Side-chain substitutions in a minibinder against a bacterial SWIM-type domain-containing protein

The site on this bacterial SWIM-type domain-containing protein posed a mixed chemical problem. It presented a strand edge with backbone groups available for hydrogen bonding, alongside aromatic, aliphatic and charged side chains. A 90-residue minibinder was varied against it, with each round made on the running best. All structures and effects on binding came from computational prediction, and none was measured.

Target sequence: MDLPIVVSMNPMLYTDRSGQKWAVSGEHWVEVPDALTLDEVGKYMIVEQRETPAVSRDVRSWQVQGSKGNTYTVTDNGGTWTCTCPGFGWRRKCKHVEAQKNESR

Starting binder sequence: QYYYMSPALRRLAHSYIKMLMKHAGETIPDSEDGIFLDEVRDGDDEKNGIVLELKIYFNFYNEDGELEEYYLYMYFDEDGMVVQLKLEEA

This is the structural model for those sequences.
């Protein structure tokens, strides 16, 4: 296996029931050392680059950068605020929306 | 005893459970029943950027009809992205 492999989803680390650590992205599973940290995962997996989708002109939108260099889109559509970050998907609120609301006041 | 688990979090946890258990060779029911949020902890692993840890209990009956019980740990960064998982027998 030629490392690092190119993947389409941000990798995460997983420790299974036996204590074996893995780097996981979608259907890709690579065994990694127990001591591997998240900032070292690039030795095993590299995320392919993608262009950010064009922003609709009928709403206000901002590009914000996540802690890993990912770019997310905060949108205000008539007072309905959303974000493309994973946290907003689960909580329906996030720090990116709150920060942008404060800046817009 | 258990924390509230939003429908979105329940679906996310269930999808990870299915993925991890499939990799381990187990068949998990499609039902989201039996998944409970046991602990919520602030993350203290700044080196890895972890700001939140969820400890999720789940169970299922295996092919032999025996109850299996596990904890899924989900670790989140400041963006709310799951960046680490751990599976542990309860």
């Amino acid at each position: 296996m030629d490392l690092p492999i190119v993947v389409s989803m941000n990798p995460m680390l997983y420790t299974d029931r036996s204590g074996q650590k893995w780097a996981v992205s979608g259907e890709h599973w690579v065994e990694v050392p127990d001591a591997l940290t998240l900032d070292e995962v690039g030795k095993y997996m590299i995320v392919e680059q993608r262009e950010t989708p064009a922003v609709s002109r009928d709403v206000r939108s901002w590009q914000v950068q996540g802690s890993k260099g990912n770019t997310y889109t905060v949108t205000d559509n008539g007072g309905t605020w959303t974000c493309t970050c994973p946290g907003f998907g689960w909580r329906r609120k996030c720090k990116h929306v709150e920060a942008q609301k404060n800046e817009s006041r | 005893q258990y924390y509230y688990m939003s429908p979105a979090l329940r679906r996310l946890a269930h999808s990870y459970i299915k993925m991890l258990m499939k990799h381990a060779g187990e068949t998990i029911p499609d039902s989201e029943d039996g998944i409970f949020l046991d602990e919520v902890r602030d993350g203290d692993d700044e080196k890895n950027g972890i700001v939140l840890e969820l400890k999720i209990y789940f169970n299922f009956y295996n092919e032999d009809g025996e109850l299996e019980e596990y904890y899924l740990y989900m670790y989140f960064d400041e963006d709310g992205m799951v960046v680490q998982l751990k599976l542990e027998e309860a």

In the starting model, binder strand 4 paired with target L13 and T15 through the backbones of V83, L85 and L87. Binder helix 1 lay against target M12, Y14, W22, V24, W29 and W90, and the loop around binder D79 reached target K95 and H96. Below, residues belong to the binder unless assigned to the target.

1. Following L52→V + V83→T + L85→F, the complex was predicted to be less stable. On strand 4, T83 and F85 kept the backbone pairing and the packing against target L38, M12 and Y14. Position 52 on strand 2 lost a marginal contact with target R91. Elsewhere, E78 lost its salt bridge to target K95, and D79 lost contact with target S67 and Y72. These indirect losses may have contributed, but could not be traced to one substitution.

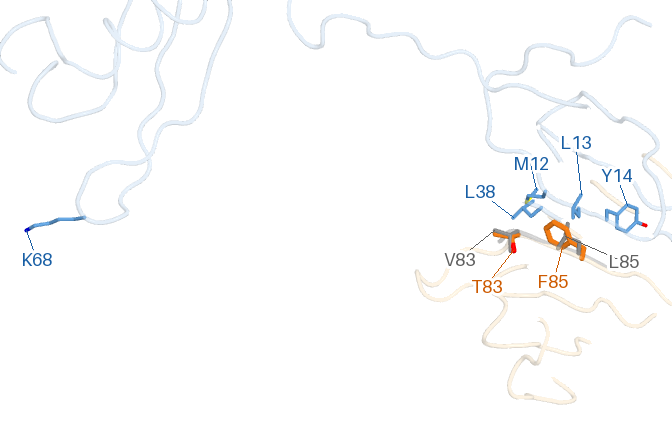
L85→F and V83→T near target M12, L13, Y14 and L38, with old side chains in gray, new ones in orange and target residues in blue. Here and below, any dashes link polar atoms that lie close in one sampled model; the discussion ignores those that don't recur across predictions.

2. Computationally, the binder carrying Q84→V + L85→Y bound far less favorably than the running best. Q84 had rested against target L13 and L38, and L85 against target M12 and Y14, in the middle of the paired strand. The variant could not be placed reliably. A bulky, hydroxyl-bearing ring may have fitted poorly at 85, although the change at 84 could also have been responsible.

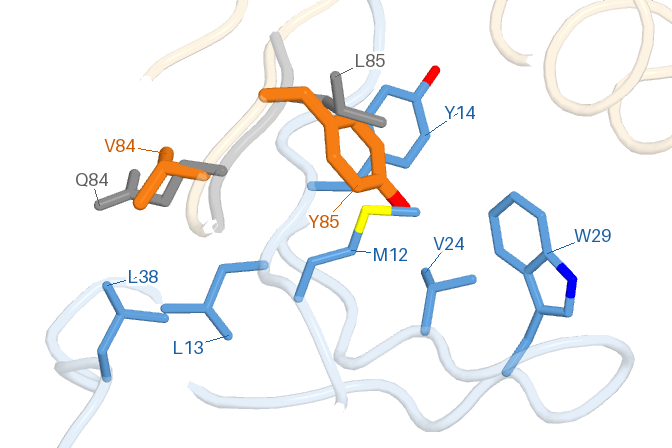
L85→Y and Q84→V, with the variant laid onto the earlier design's pose, near target M12, L13, Y14 and L38.

3. After Y16→M + E68→D + L87→E, the predicted affinity was much lower. Y16 on helix 1 had contacted target M12, E68 on strand 3 had grazed target R17, and L87 had lain against target Y14 while pairing with target T15. No dependable binding geometry emerged. One plausible cost was placing a carboxylate where leucine had covered an aromatic ring.

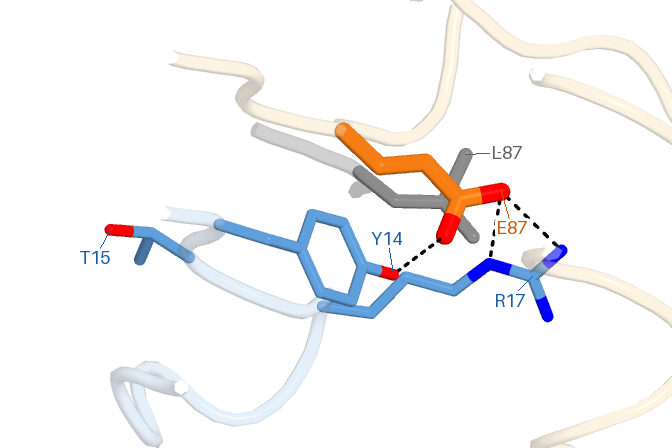
L87→E beside target Y14, T15 and R17.

4. A8→E + R41→K + G43→L was predicted to have essentially no effect on binding. On helix 1, the packing of A8 against target W90 dwindled to a glancing contact, while positions 41 (strand 1) and 43 (a loop) had no persistent partner before or after. Contacts with target G87, N10 and L38 also lapsed elsewhere, suggesting some tolerance for such losses. The starting design remained the running best.

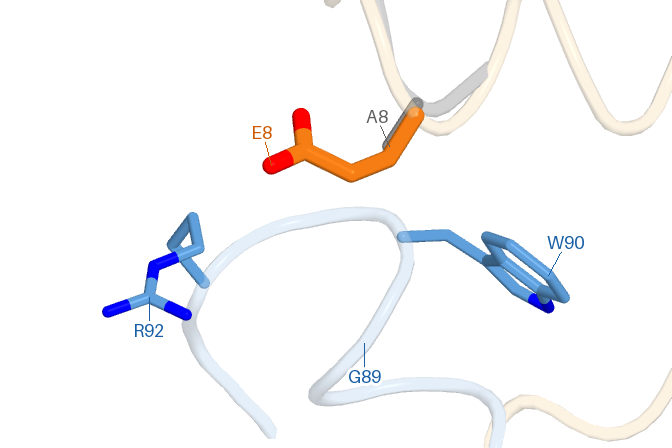
A8→E near target G89, W90 and R92.

5. The computed change in binding for E68→R + L85→I was a large decrease. No reliable pose was obtained, so the new contacts were unknown. Arginine at 68 could have repelled the nearby target R17, and β-branched isoleucine could have fitted against target M12 and Y14 less well than leucine. The two possibilities were not separated.

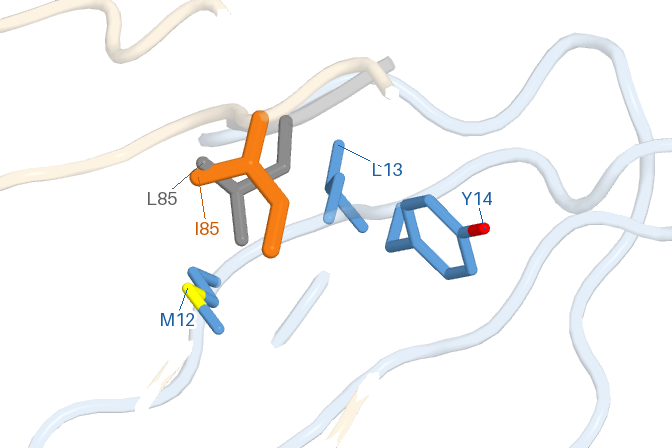
L85→I beside target M12, L13 and Y14.

6. Following A8→E + L20→I + E89→D, the modelled complex was more stable. On strand 4, D89 formed a salt bridge with target R17, which E89 had only brushed, perhaps because the shorter side chain positioned its charge better. On helix 1, I20 kept target Y14 but released target W29, and E8 again scarcely reached target W90. Hydrogen bonds from Y70 to target R17 and from D79 to target H96 disappeared. The salt bridge was a plausible source of the gain, though not an isolated one, and all three substitutions were carried forward.

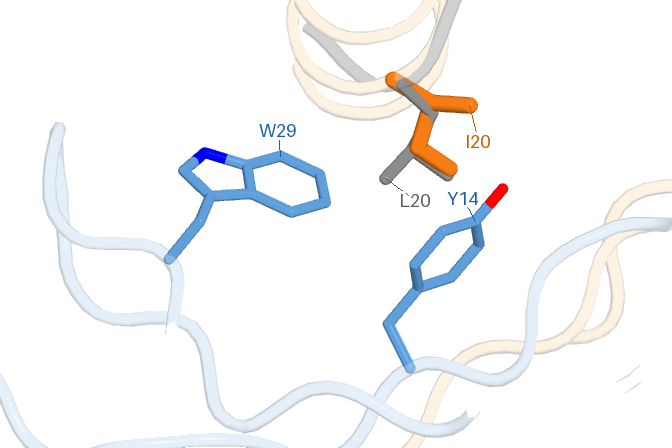
L20→I near target Y14 and W29.

7. In the calculation, the binder carrying I20→L + H23→N bound less favorably than the running best. The restored leucine regained target W29, but N23 on the same helix contacted only target W29, whereas histidine had spanned target W22 and W29. Losing a flat ring against two tryptophans could explain the decline, as could the reversal at 20.

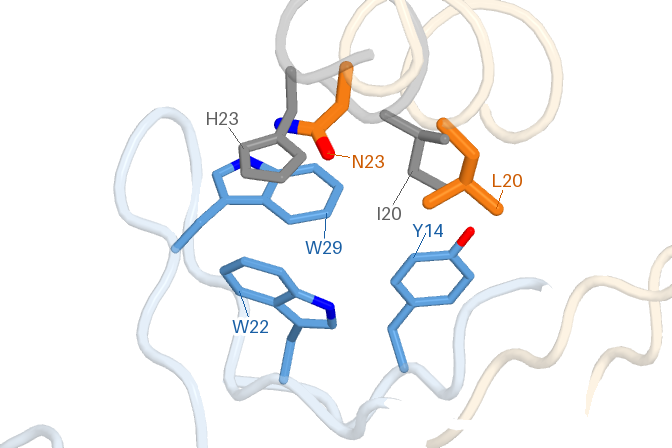
I20→L and H23→N near target Y14, W22 and W29.

8. After I20→V + M21→F, the expected affinity was higher. The smaller V20 still contacted target Y14, and neither residue at 21 engaged the target consistently. The gains appeared in binder loops, where E26 formed a salt bridge with target R17 and N48 settled against target T37. Altered packing around helix 1 may have repositioned these loops, but the local contacts did not show how. Both substitutions entered the running best.

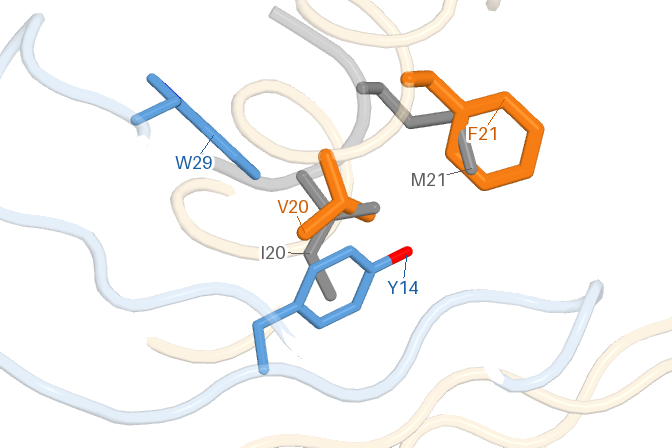
I20→V and M21→F with target Y14 and W29.

9. The prediction for Y16→F + Q84→R was reduced binding. F16 retained target M12 and R84 retained target L13, but the arginine brought a positive charge close to target K21. N48 also lost target T37. Charge repulsion was a reasonable explanation, although a role for the missing tyrosine hydroxyl was not excluded.

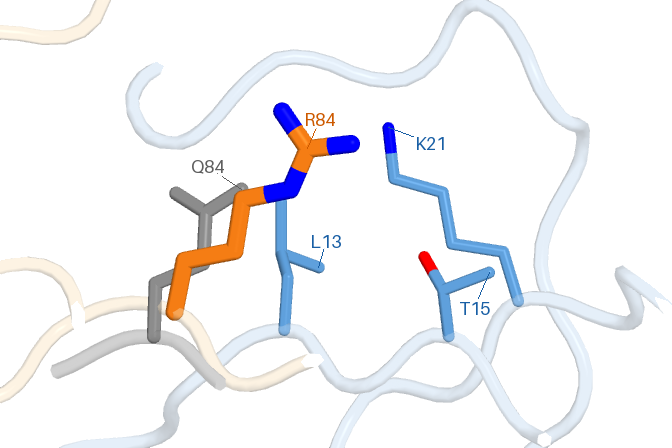
Q84→R near target L13, T15 and K21.

10. For E26→Y + E78→Y + L87→V, computed binding showed a large decrease. Y26 exchanged the loop's salt bridge with target R17 for a faint contact, and loop position 78 had no persistent partner in either design. V87 preserved the packing against target Y14 and R17 and the pairing with target T15, yet the binder shifted and V20 met target W29. Both the lost charge and the shorter side chain at 87 may have mattered.

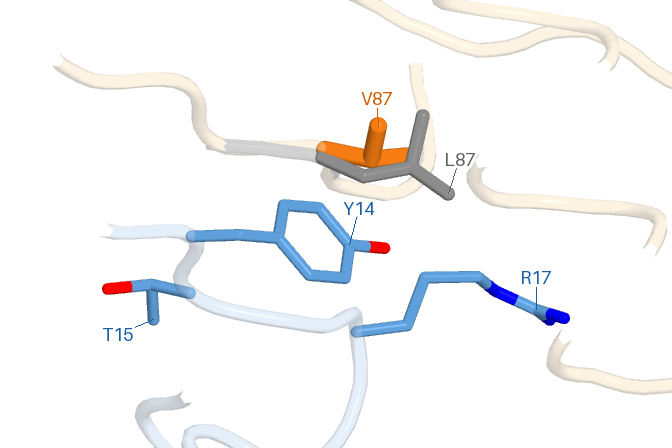
L87→V near target Y14, T15 and R17, with the old binder laid onto the new pose.

11. Following E32→L + G43→M, the complex was predicted to be more stable. Neither loop position made a lasting target contact before or after, so direct interactions did not explain the result. However, K47 now packed against target D39 and formed a backbone-to-backbone hydrogen bond with it, suggesting an indirect effect on loop conformation. Both substitutions were retained.

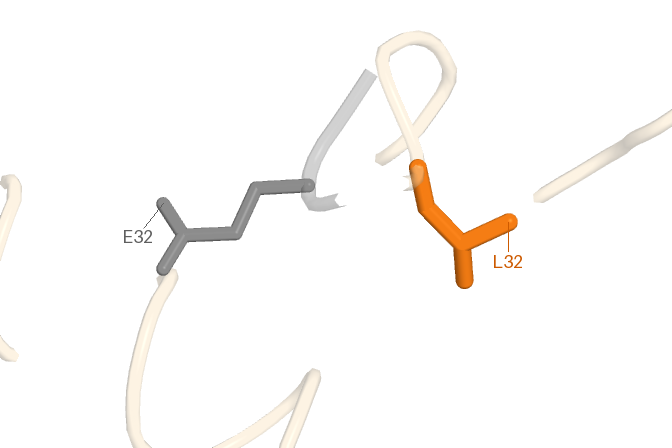
E32→L, with the old binder laid onto the new pose and no target residue close enough to be drawn.

12. Computationally, the binder carrying Y16→L + N48→I bound unfavorably compared with the running best. L16 hardly reached target M12, which the aromatic ring had covered. I48 lost the packing against target T37 and the hydrogen bond to the backbone of target L38, a bond that a hydrocarbon side chain cannot make. Neighboring K47 also released target T37 and D39. New packing against target V24, L38 and Y72 apparently did not compensate.

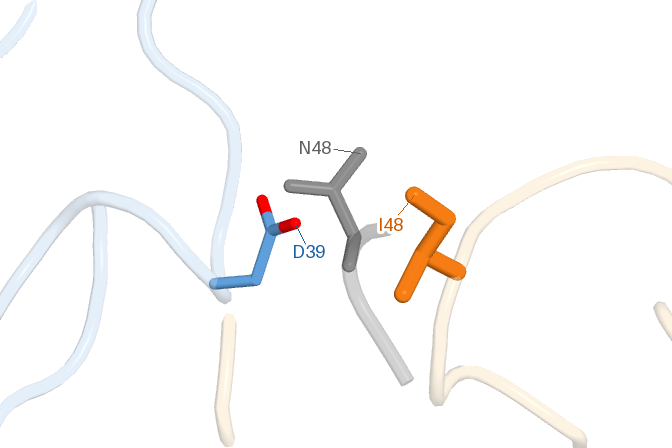
N48→I near target D39, with the old binder laid onto the new pose.

13. After V83→W + L87→V, the modelled affinity was much lower. Both positions kept their earlier contacts, W83 additionally reached target N10, K68 and N70, and E78 met target K95. K47, however, lost its hydrogen bond and packing with target D39. The large indole may have disturbed that loop, but V87 had also been present in round 10 and could have shared the cost.

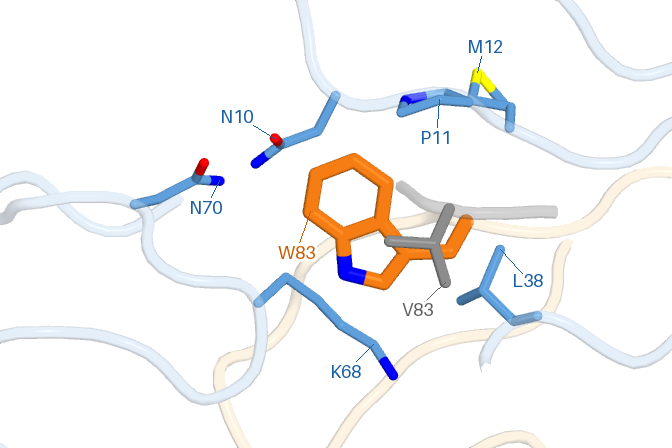
V83→W among target N10, M12, L38, K68 and N70.

14. H23→F + E78→S was predicted to leave binding about the same. F23 lay against target W22 and W29 as histidine had, and position 78 remained without a steady partner. Together with round 7, this suggested that a ring at 23 mattered more than hydrogen-bonding ability. Neither substitution was carried forward.

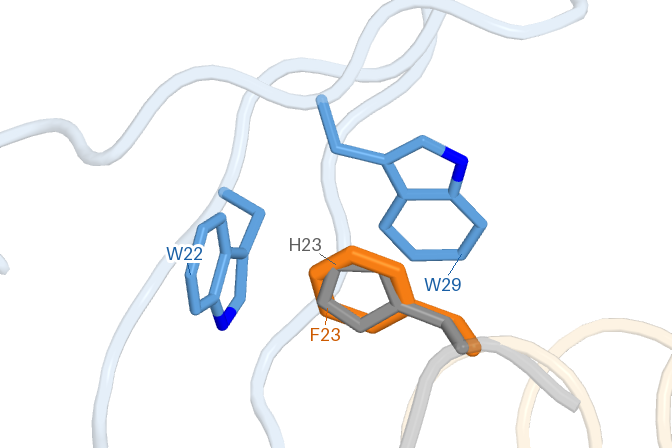
H23→F beside target W22 and W29.

15. The predicted change in binding for K47→Q + L87→T was a decrease. Q47 only skimmed target T37, L38 and D39, and the loop's backbone hydrogen bond to target D39 was lost. T87 kept the strand pairing and added a hydrogen bond to its packing against target Y14, but no longer contacted target R17. L85 also gained target Y14. The looser loop and the reduced nonpolar surface at 87 may have outweighed these additions.

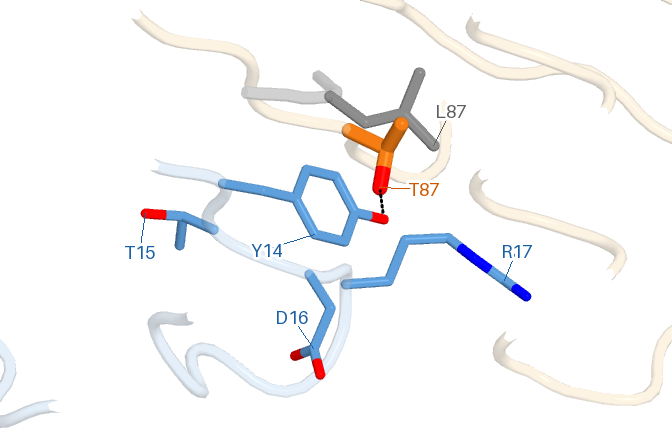
L87→T beside target Y14, T15, D16 and R17.

16. Following L52→M + D89→N, the computed complex was about equally stable. Position 52 had no lasting target contact in either form. N89 replaced the salt bridge to target R17 with a hydrogen bond, and Y70 regained its own hydrogen bond to that arginine. Neutral polar partners thus appeared able to stand in for the charge at 89. The running best was unchanged.

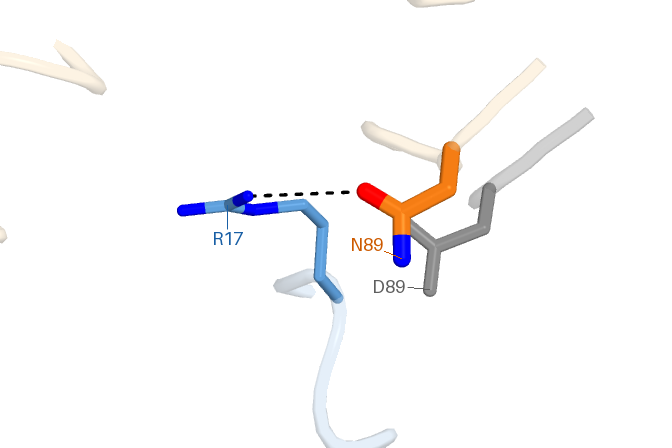
D89→N beside target R17.

The best design overall was that of round 11, whose predicted binding was far better than that of the starting design. It carried A8→E + L20→V + M21→F + E32→L + G43→M + E89→D. Its interface was modelled with confidence and no longer included the starting contacts from D79 and its neighbors to target K95 and H96.

Final binder sequence: QYYYMSPELRRLAHSYIKMVFKHAGETIPDSLDGIFLDEVRDMDDEKNGIVLELKIYFNFYNEDGELEEYYLYMYFDEDGMVVQLKLEDA

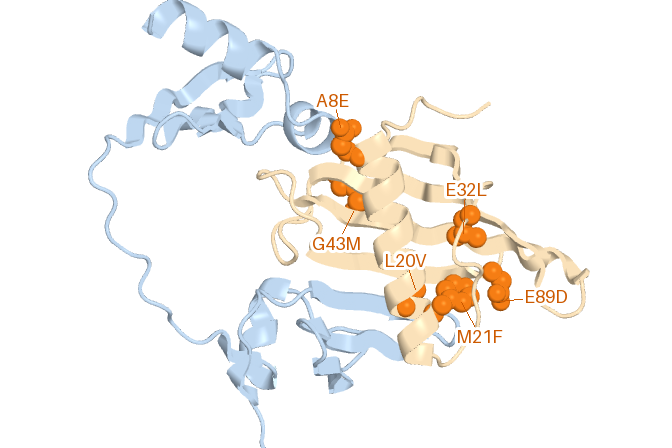
The whole final complex, with the target in pale blue, the binder in pale orange and side chains that differ from the start as orange spheres.

The predictions favored a binder that paired strand 4 with target L13 and T15, using compact V83 against target L38, uncharged Q84 near target K21, and leucines at 85 and 87 against target M12 and Y14. On helix 1, they favored aromatic Y16 over target M12, a small aliphatic residue at 20 against target Y14, and histidine or phenylalanine at 23 against target W22 and W29. Around this core, the preferred designs met target R17 with E26 and with aspartate or asparagine at 89, and held target T37 to D39 through K47 and N48.

The predictions disfavored variants that replaced either strand leucine, placed tryptophan at 83 or a positive charge at 84, removed the ring at 16 or 23, or disrupted the loop contacts at 26, 47 and 48. Because every round combined substitutions, these preferences remained inferences. Additional contacts alone did not ensure better predicted binding, which went instead with a preserved hydrophobic core and new polar contacts around its rim.